Client: The target is a DUF302 domain-containing protein from Actinomycetota: MEFTIAADLPIPYDEAVTRTRAGLADAGFGVLTEIDIKATLKKKLDVDVAPKIILGACQPSFAHAALQADPRIAVIMPCNVVVSANGEAGSRIEILDPGTMEKFTGAAELGPIAADARARLTDMLDSLVTGAGA

The starting nanobody, numbered sequentially rather than by an antibody scheme, is: QVKLEESGGGLVQAGGSLRLSCAASGSTSRIDYMGWFRQAPGKEREFVADIRTSRGKPYYADSVKGRFTIYRDNYKNTVYLQMNSLKPEDTAVYYCNALDLEDFRPYWGQGTQVTVSS

Folding the sequences together gives this model.
Amino acid sequence: MEFTIAADLPIPYDEAVTRTRAGLADAGFGVLTEIDIKATLKKKLDVDVAPKIILGACQPSFAHAALQADPRIAVIMPCNVVVSANGEAGSRIEILDPGTMEKFTGAAELGPIAADARARLTDMLDSLVTGAGA
Amino acid sequence: QVKLEESGGGLVQAGGSLRLSCAASGSTSRIDYMGWFRQAPGKEREFVADIRTSRGKPYYADSVKGRFTIYRDNYKNTVYLQMNSLKPEDTAVYYCNALDLEDFRPYWGQGTQVTVSS
């Protein structure tokens, strides 16, 4: 089952994180949580891994509407946006497909909310790919 | 604190047009997006359109694409919704919406009624 939307960028990890934060804001998404996987594993386990960060992002009005439609959506909200290094010069962005909200809950009223969110995040990814290709 | 005031609703025949306005006042420098939701009787509130208060592209719900246009007057902190080719299913209370993304705060107006008769 496909549960993510994703893009590969020919830019380094740090730049990709910076651009992803800006793209989320341009799409109306605020970042509520973040987990730096590399830093966390080094600190807790003394293990070196490639850079990876998890950004928990929501559009506030969509989030409010989704919680009112089915409060169980809180289990998979905010949508995780993962930025990973792909070598020294590349990166990958993976985002939880908002369509999973309707699929997992069975609440049909989440369909339009999910479609609106998915369209914005897909447009953001397309813009990041286009901007990175320059 | 942000206050939103809608105007421009009313009764119109199918195929007609209306323009809604929403003026923001108060701490408006923190507002990142302004836009519109609507709610018909017995239905959930649904997204219509929004636009970033800085330079950015507008977004539309599929049900209004090609018929509705959102635009803003940066000078007056006002957003407009031009609604063309109106249909009876567009009948709803239209709510202005504004977003402060840093504080994760949506603001809502009191709503303006749009009624489209056949």

How does it sit?

Consultant: All structures and outcomes here are computed predictions, not measurements. The binder's CDR3 gathers around target Pro60, while its CDR1 meets target Asp26 to Gly28. CDR2 makes salt bridges to the target's helical Asp26, Arg120 and Asp123, and framework aromatics cover target Ser61 and Phe62. Each variant is compared with the parent, the best design so far.

Client: What about Y33F/D50Y? Binder Tyr33 hydrogen-bonds to the backbone of target Asp26 and Gly28, and binder Asp50 pairs with target Arg120.

Consultant: The pair is predicted to be strongly deleterious. No reliable binding pose emerges. Losing either the hydroxyl or the negative charge could be responsible.

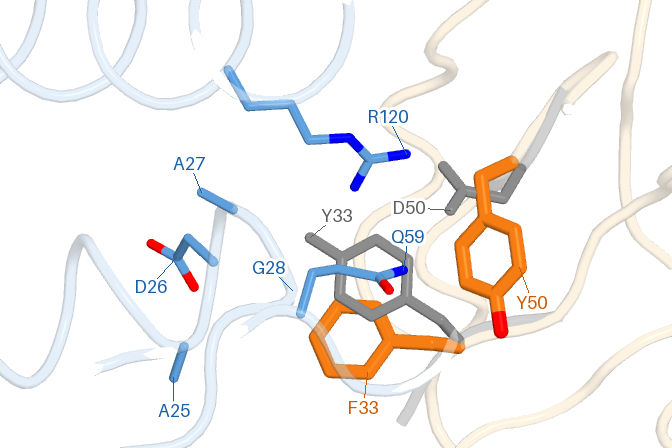
Y33F/D50Y overlaid on the parent's pose near target Asp26, Gly28 and Arg120, with old side chains gray, new ones orange and target residues blue. The close-ups each come from a single predicted structure, whose polar contacts are dashed; the discussion ignores those that don't recur across predictions.

Client: And L99I/L101E? Both CDR3 leucines touch target Pro60, and Leu101 also reaches target Ala25 and Gly28.

Consultant: This is predicted to be strongly deleterious too, leaving the binder's placement uncertain. Glutamate probably suits that nonpolar patch poorly, though isoleucine may contribute.

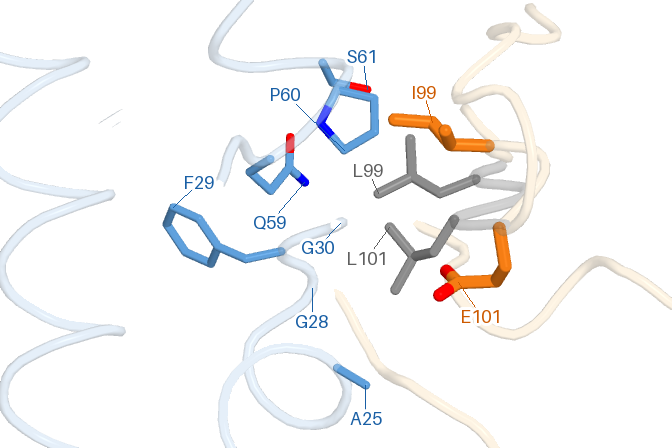
L99I/L101E overlaid on the parent's pose near target Ala25, Gly28 and Pro60.

Client: In CDR2, Arg52 forms a salt bridge with target Asp26. What does R52G do?

Consultant: It is predicted to be deleterious, with no dependable pose. Glycine gives up that contact and may also make the loop too flexible.

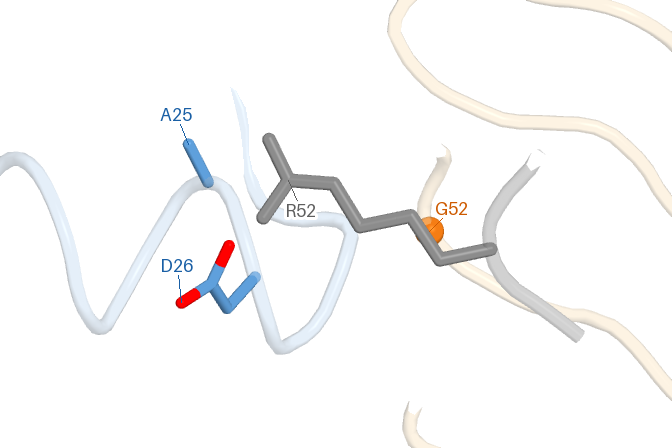
R52G beside target Ala25 and Asp26.

Client: R52W/N97Y changes that arginine along with CDR3's Asn97, which hydrogen-bonds to target Ser61. How does it fare?

Consultant: Together the swaps are predicted to be strongly deleterious. The complex is too uncertain to read contacts from, but two bulky rings might crowd these polar sites.

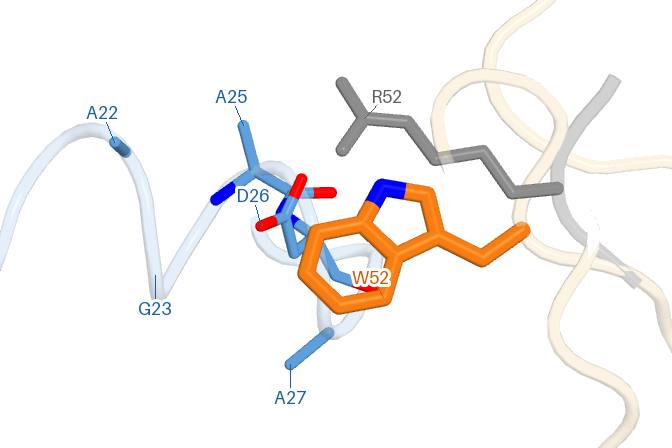
R52W overlaid on the parent's pose near target Ala25, Asp26 and Ala27.

Client: What about L99N, where the binder's leucine rests against target Pro60?

Consultant: That swap is predicted to be beneficial, and the variant becomes the parent. Asn99 keeps the proline contact and adds a hydrogen bond to target Ser61, which likely explains the gain: a similarly sized amide can engage a polar neighbor as leucine cannot.

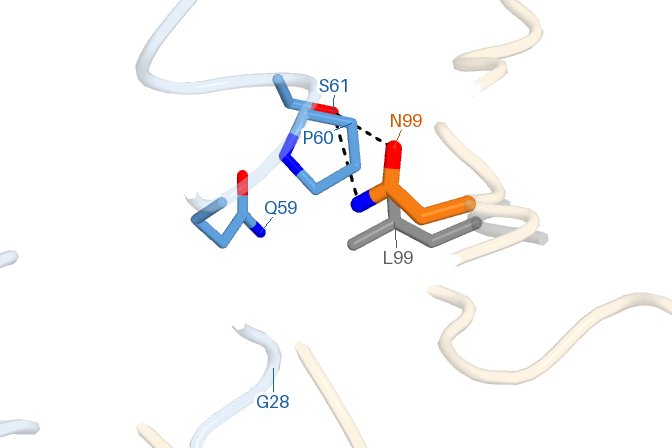
L99N beside target Gln59, Pro60 and Ser61.

Client: And N97Y alone, replacing the binder's other asparagine bonded to target Ser61?

Consultant: It is predicted to be deleterious. Tyr97 touches the serine without hydrogen-bonding to it. New bonds elsewhere, to target Gln59 and His64, apparently fail to compensate.

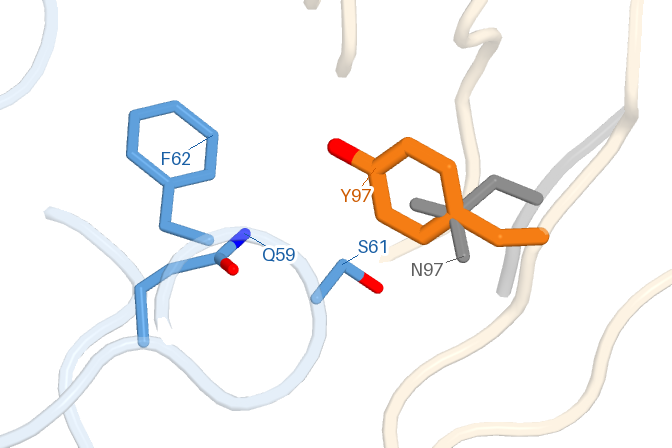
N97Y beside target Gln59, Ser61 and Phe62.

Client: CDR2's Tyr59 lies against target Ala27 and Arg120. What happens with Y59F?

Consultant: The change is predicted to be neutral, so the parent stays. Phe59 keeps both contacts, suggesting that the ring does the work in this parent.

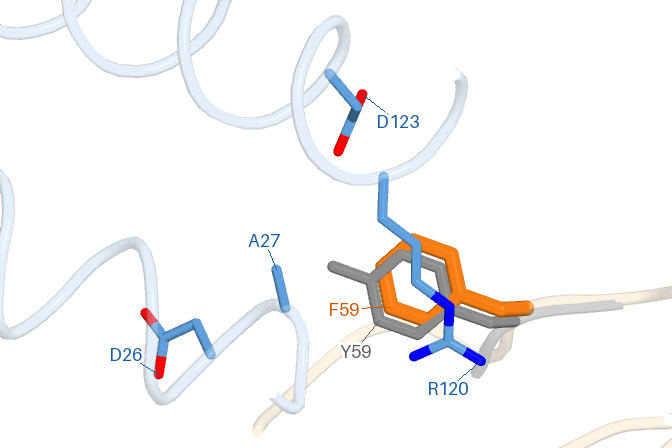
Y59F beside target Ala27, Arg120 and Asp123.

Client: How about R52N/P106V? Binder Arg52 pairs with target Asp26, and CDR3's Pro106 touches target Pro60.

Consultant: This variant is predicted to be beneficial, and both swaps carry forward. Asn52 only grazes the target, but binder Arg55 takes over the salt bridge to Asp26. Val106 retains the Pro60 contact. The handover may explain why Arg52 is dispensable here, although neither swap can be credited alone.

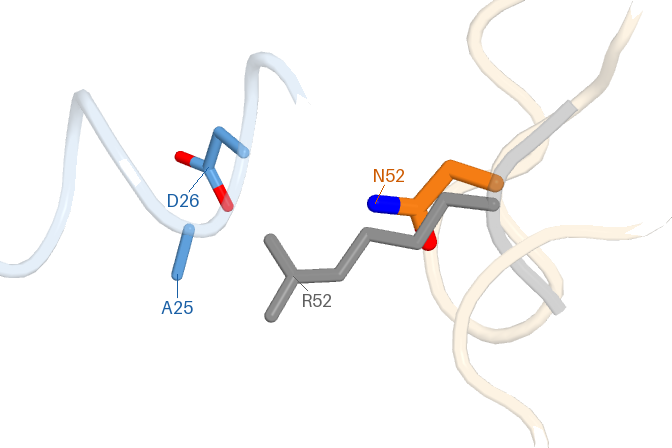
R52N beside target Ala25 and Asp26.

Client: What does D50G do to the CDR2 aspartate paired with target Arg120?

Consultant: It is predicted to be strongly deleterious. Gly50 makes no lasting contact. Binder Tyr33 now engages Arg120 and loses its bond to the backbone of target Asp26. The salt bridge therefore seems to organize neighboring contacts as well as supplying its own attraction.

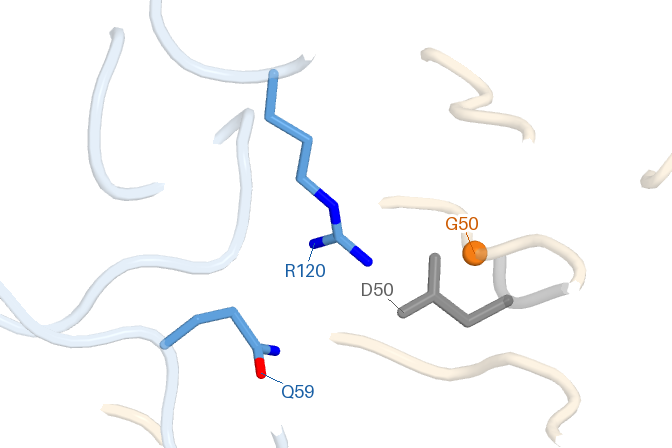
D50G beside target Gln59 and Arg120.

Client: And R55K/P58T in CDR2? Arg55 pairs with target Asp26, while Pro58 has no consistent target partner.

Consultant: The combination is predicted to be beneficial and becomes the parent. Lys55 preserves the salt bridge, and Thr58 likewise lacks a stable contact, so the contacts don't explain the gain.

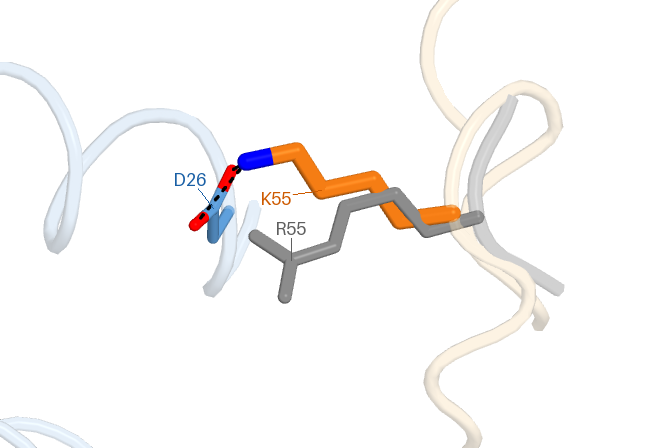
R55K beside target Asp26.

Client: D50G/F104Y alters the binder's partner for target Arg120, plus CDR3's Phe104, which sits against target Leu32, Cys58 and Pro60. What follows?

Consultant: That is predicted to be strongly deleterious, with no trustworthy pose. D50G was already costly alone, so the tyrosine's share is unclear.

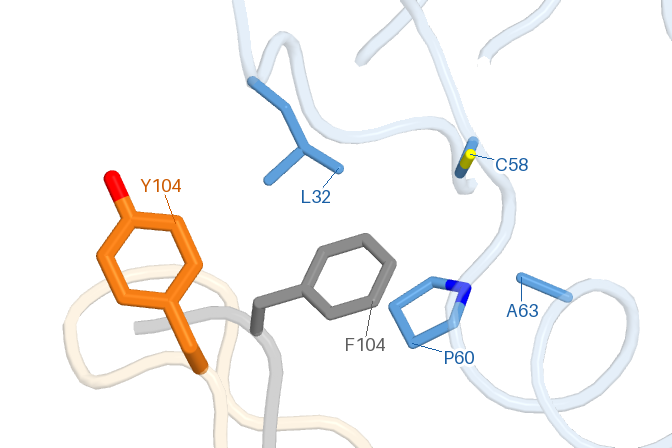
F104Y overlaid on the parent's pose near target Leu32, Cys58 and Pro60.

Client: What about N99M/F104I? Binder Asn99 now hydrogen-bonds to target Gln59 and Ser61, and Phe104 covers that same hydrophobic patch.

Consultant: These swaps are predicted to be deleterious. Met99 touches target Gln59, Pro60 and Ser61 without the hydrogen bonds. Ile104 keeps the ring's partners and adds target Gly30. Broader packing apparently cannot replace the amide, the ring, or both.

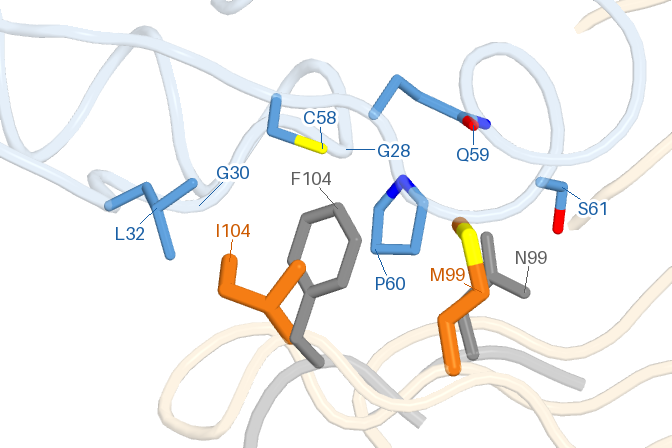
N99M/F104I beside target Leu32, Cys58, Gln59, Pro60 and Ser61.

Client: And Y33L/Y59G? Binder Tyr33 bonds to the backbone of target Asp26. Binder Tyr59 touches target Ala27 and Arg120, and now hydrogen-bonds to Asp123.

Consultant: The variant is predicted to be deleterious. Leu33 meets target Gly28 and Gln59, while Gly59 scarcely reaches Arg120. Both tyrosines' hydrogen bonds and much of their packing disappear, which probably accounts for the decline.

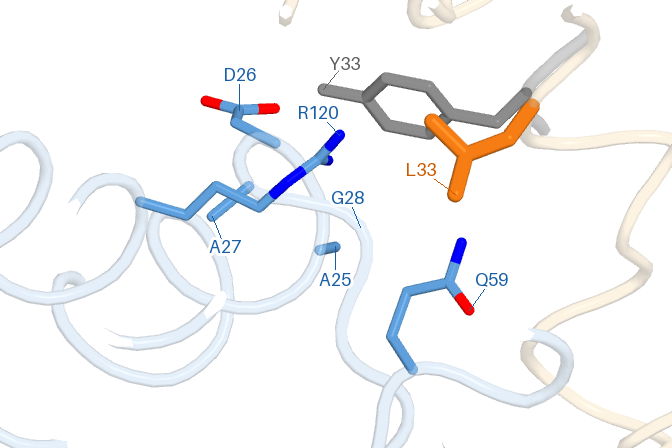
Y33L beside target Asp26, Gly28 and Gln59.

Client: How does L101F/F104Y fare? Binder Leu101 contacts target Ala25, Gly28, Phe29 and Pro60, and binder Phe104 contacts target Leu32, Cys58 and Pro60.

Consultant: It is predicted to be strongly deleterious, and no convincing arrangement emerges. The patch may lack room for larger side chains or disfavor a buried hydroxyl; neither swap is isolated.

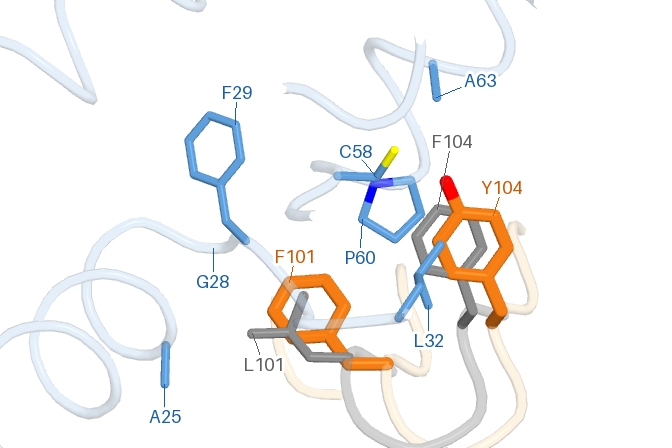
L101F/F104Y beside target Ala25, Phe29, Leu32 and Pro60.

Client: What about Y33I/Y59K, at the binder tyrosines bonded to target Asp26 and Asp123?

Consultant: This pairing is predicted to be strongly deleterious. Ile33 touches only target Gly28, and Lys59 only target Arg120. Beyond the lost hydrogen bonds, placing a positive charge beside arginine may add repulsion.

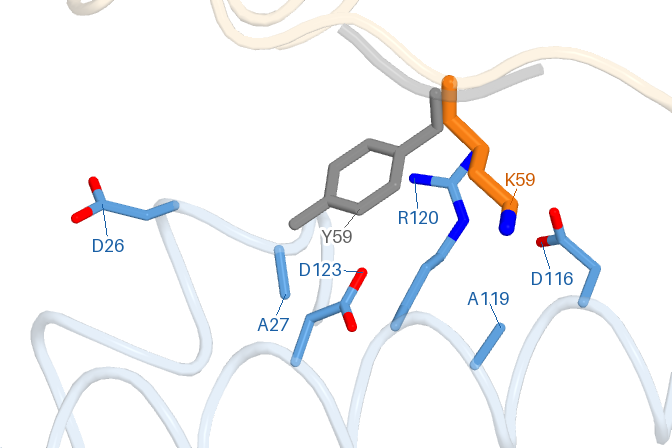
Y59K beside target Ala27, Arg120 and Asp123.

Client: And Y33P/Y59F, at those same tyrosines?

Consultant: It is predicted to be deleterious. Pro33 reaches only target Gly28. Phe59 keeps target Ala27 and Arg120 but cannot bond to Asp123. The earlier neutral Y59F points toward proline as the cause, though that parent had no Asp123 hydrogen bond to lose at this position.

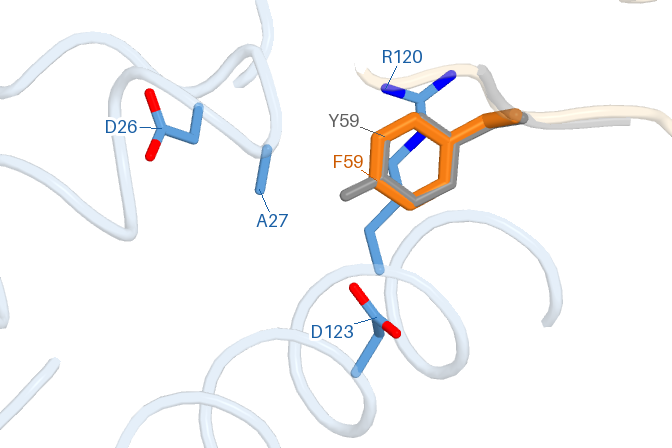
Y59F beside target Ala27, Arg120 and Asp123.

Client: What does N99V/F104I do? Binder Asn99 bonds to target Gln59 and Ser61, and binder Phe104 rests on target Leu32, Cys58 and Pro60.

Consultant: The two swaps are predicted to be strongly deleterious. Val99 retains only Pro60, while Ile104 gains target Gly30 but loses Cys58. Since N99M/F104I costs less against the same parent, short, branched valine seems a poorer fit than methionine.

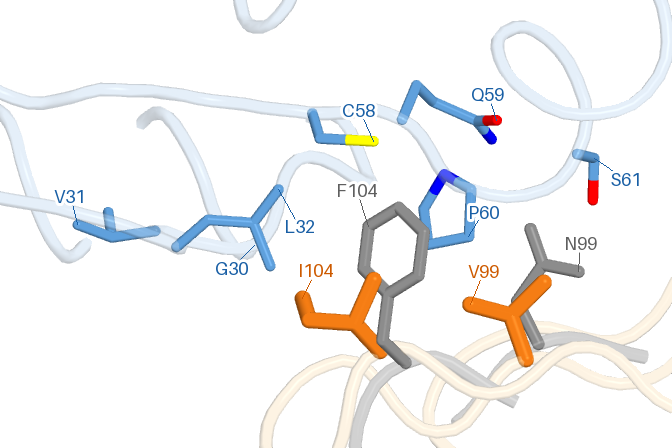
N99V/F104I beside target Gly30, Leu32, Cys58, Pro60 and Ser61.

Client: Which design comes out best overall?

Consultant: The one carrying R52N/R55K/P58T/L99N/P106V, a combination predicted to be strongly beneficial relative to the start, with a confidently modelled interface: QVKLEESGGGLVQAGGSLRLSCAASGSTSRIDYMGWFRQAPGKEREFVADINTSKGKTYYADSVKGRFTIYRDNYKNTVYLQMNSLKPEDTAVYYCNANDLEDFRVYWGQGTQVTVSS

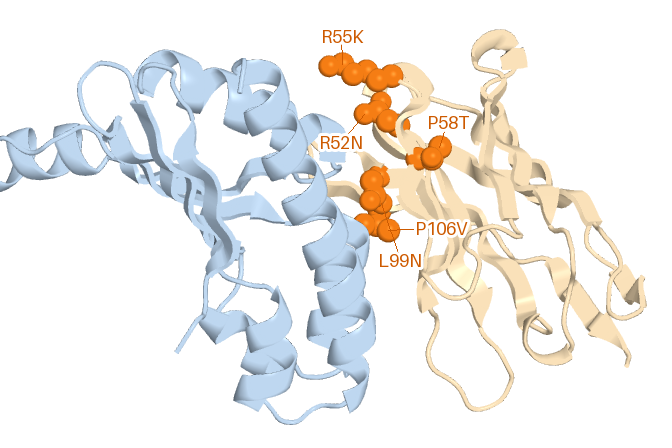
The whole final complex, with the target pale blue, the binder pale orange and side chains that differ from the start as orange spheres.

Client: So what does this target want from a binder?

Consultant: The predictions favor complementary charges in CDR2. The clearest case is Asp50 against target Arg120. Lys55 pairs with target Asp26 and Lys57 with target Asp123, although no swap tests Lys57. They also favor binder Tyr33 reaching the target backbone at Asp26, and an aromatic ring at binder position 59 against target Ala27 and Arg120.

In CDR3, they favor small amides, Asn97 and Asn99, hydrogen-bonding to target Ser61, with nonpolar Leu101, Phe104 and Val106 around target Pro60. Framework Phe37 and Phe47 cover target Phe62 but remain untested.

They disfavor glycine at binder positions 50 and 52, and tyrosine at 97. On the weaker evidence of paired swaps, they also discourage replacing Tyr33, putting lysine at 59, trading Asn99 for a hydrophobic residue, adding charge or bulk at 101, or exchanging Phe104 for tyrosine or isoleucine.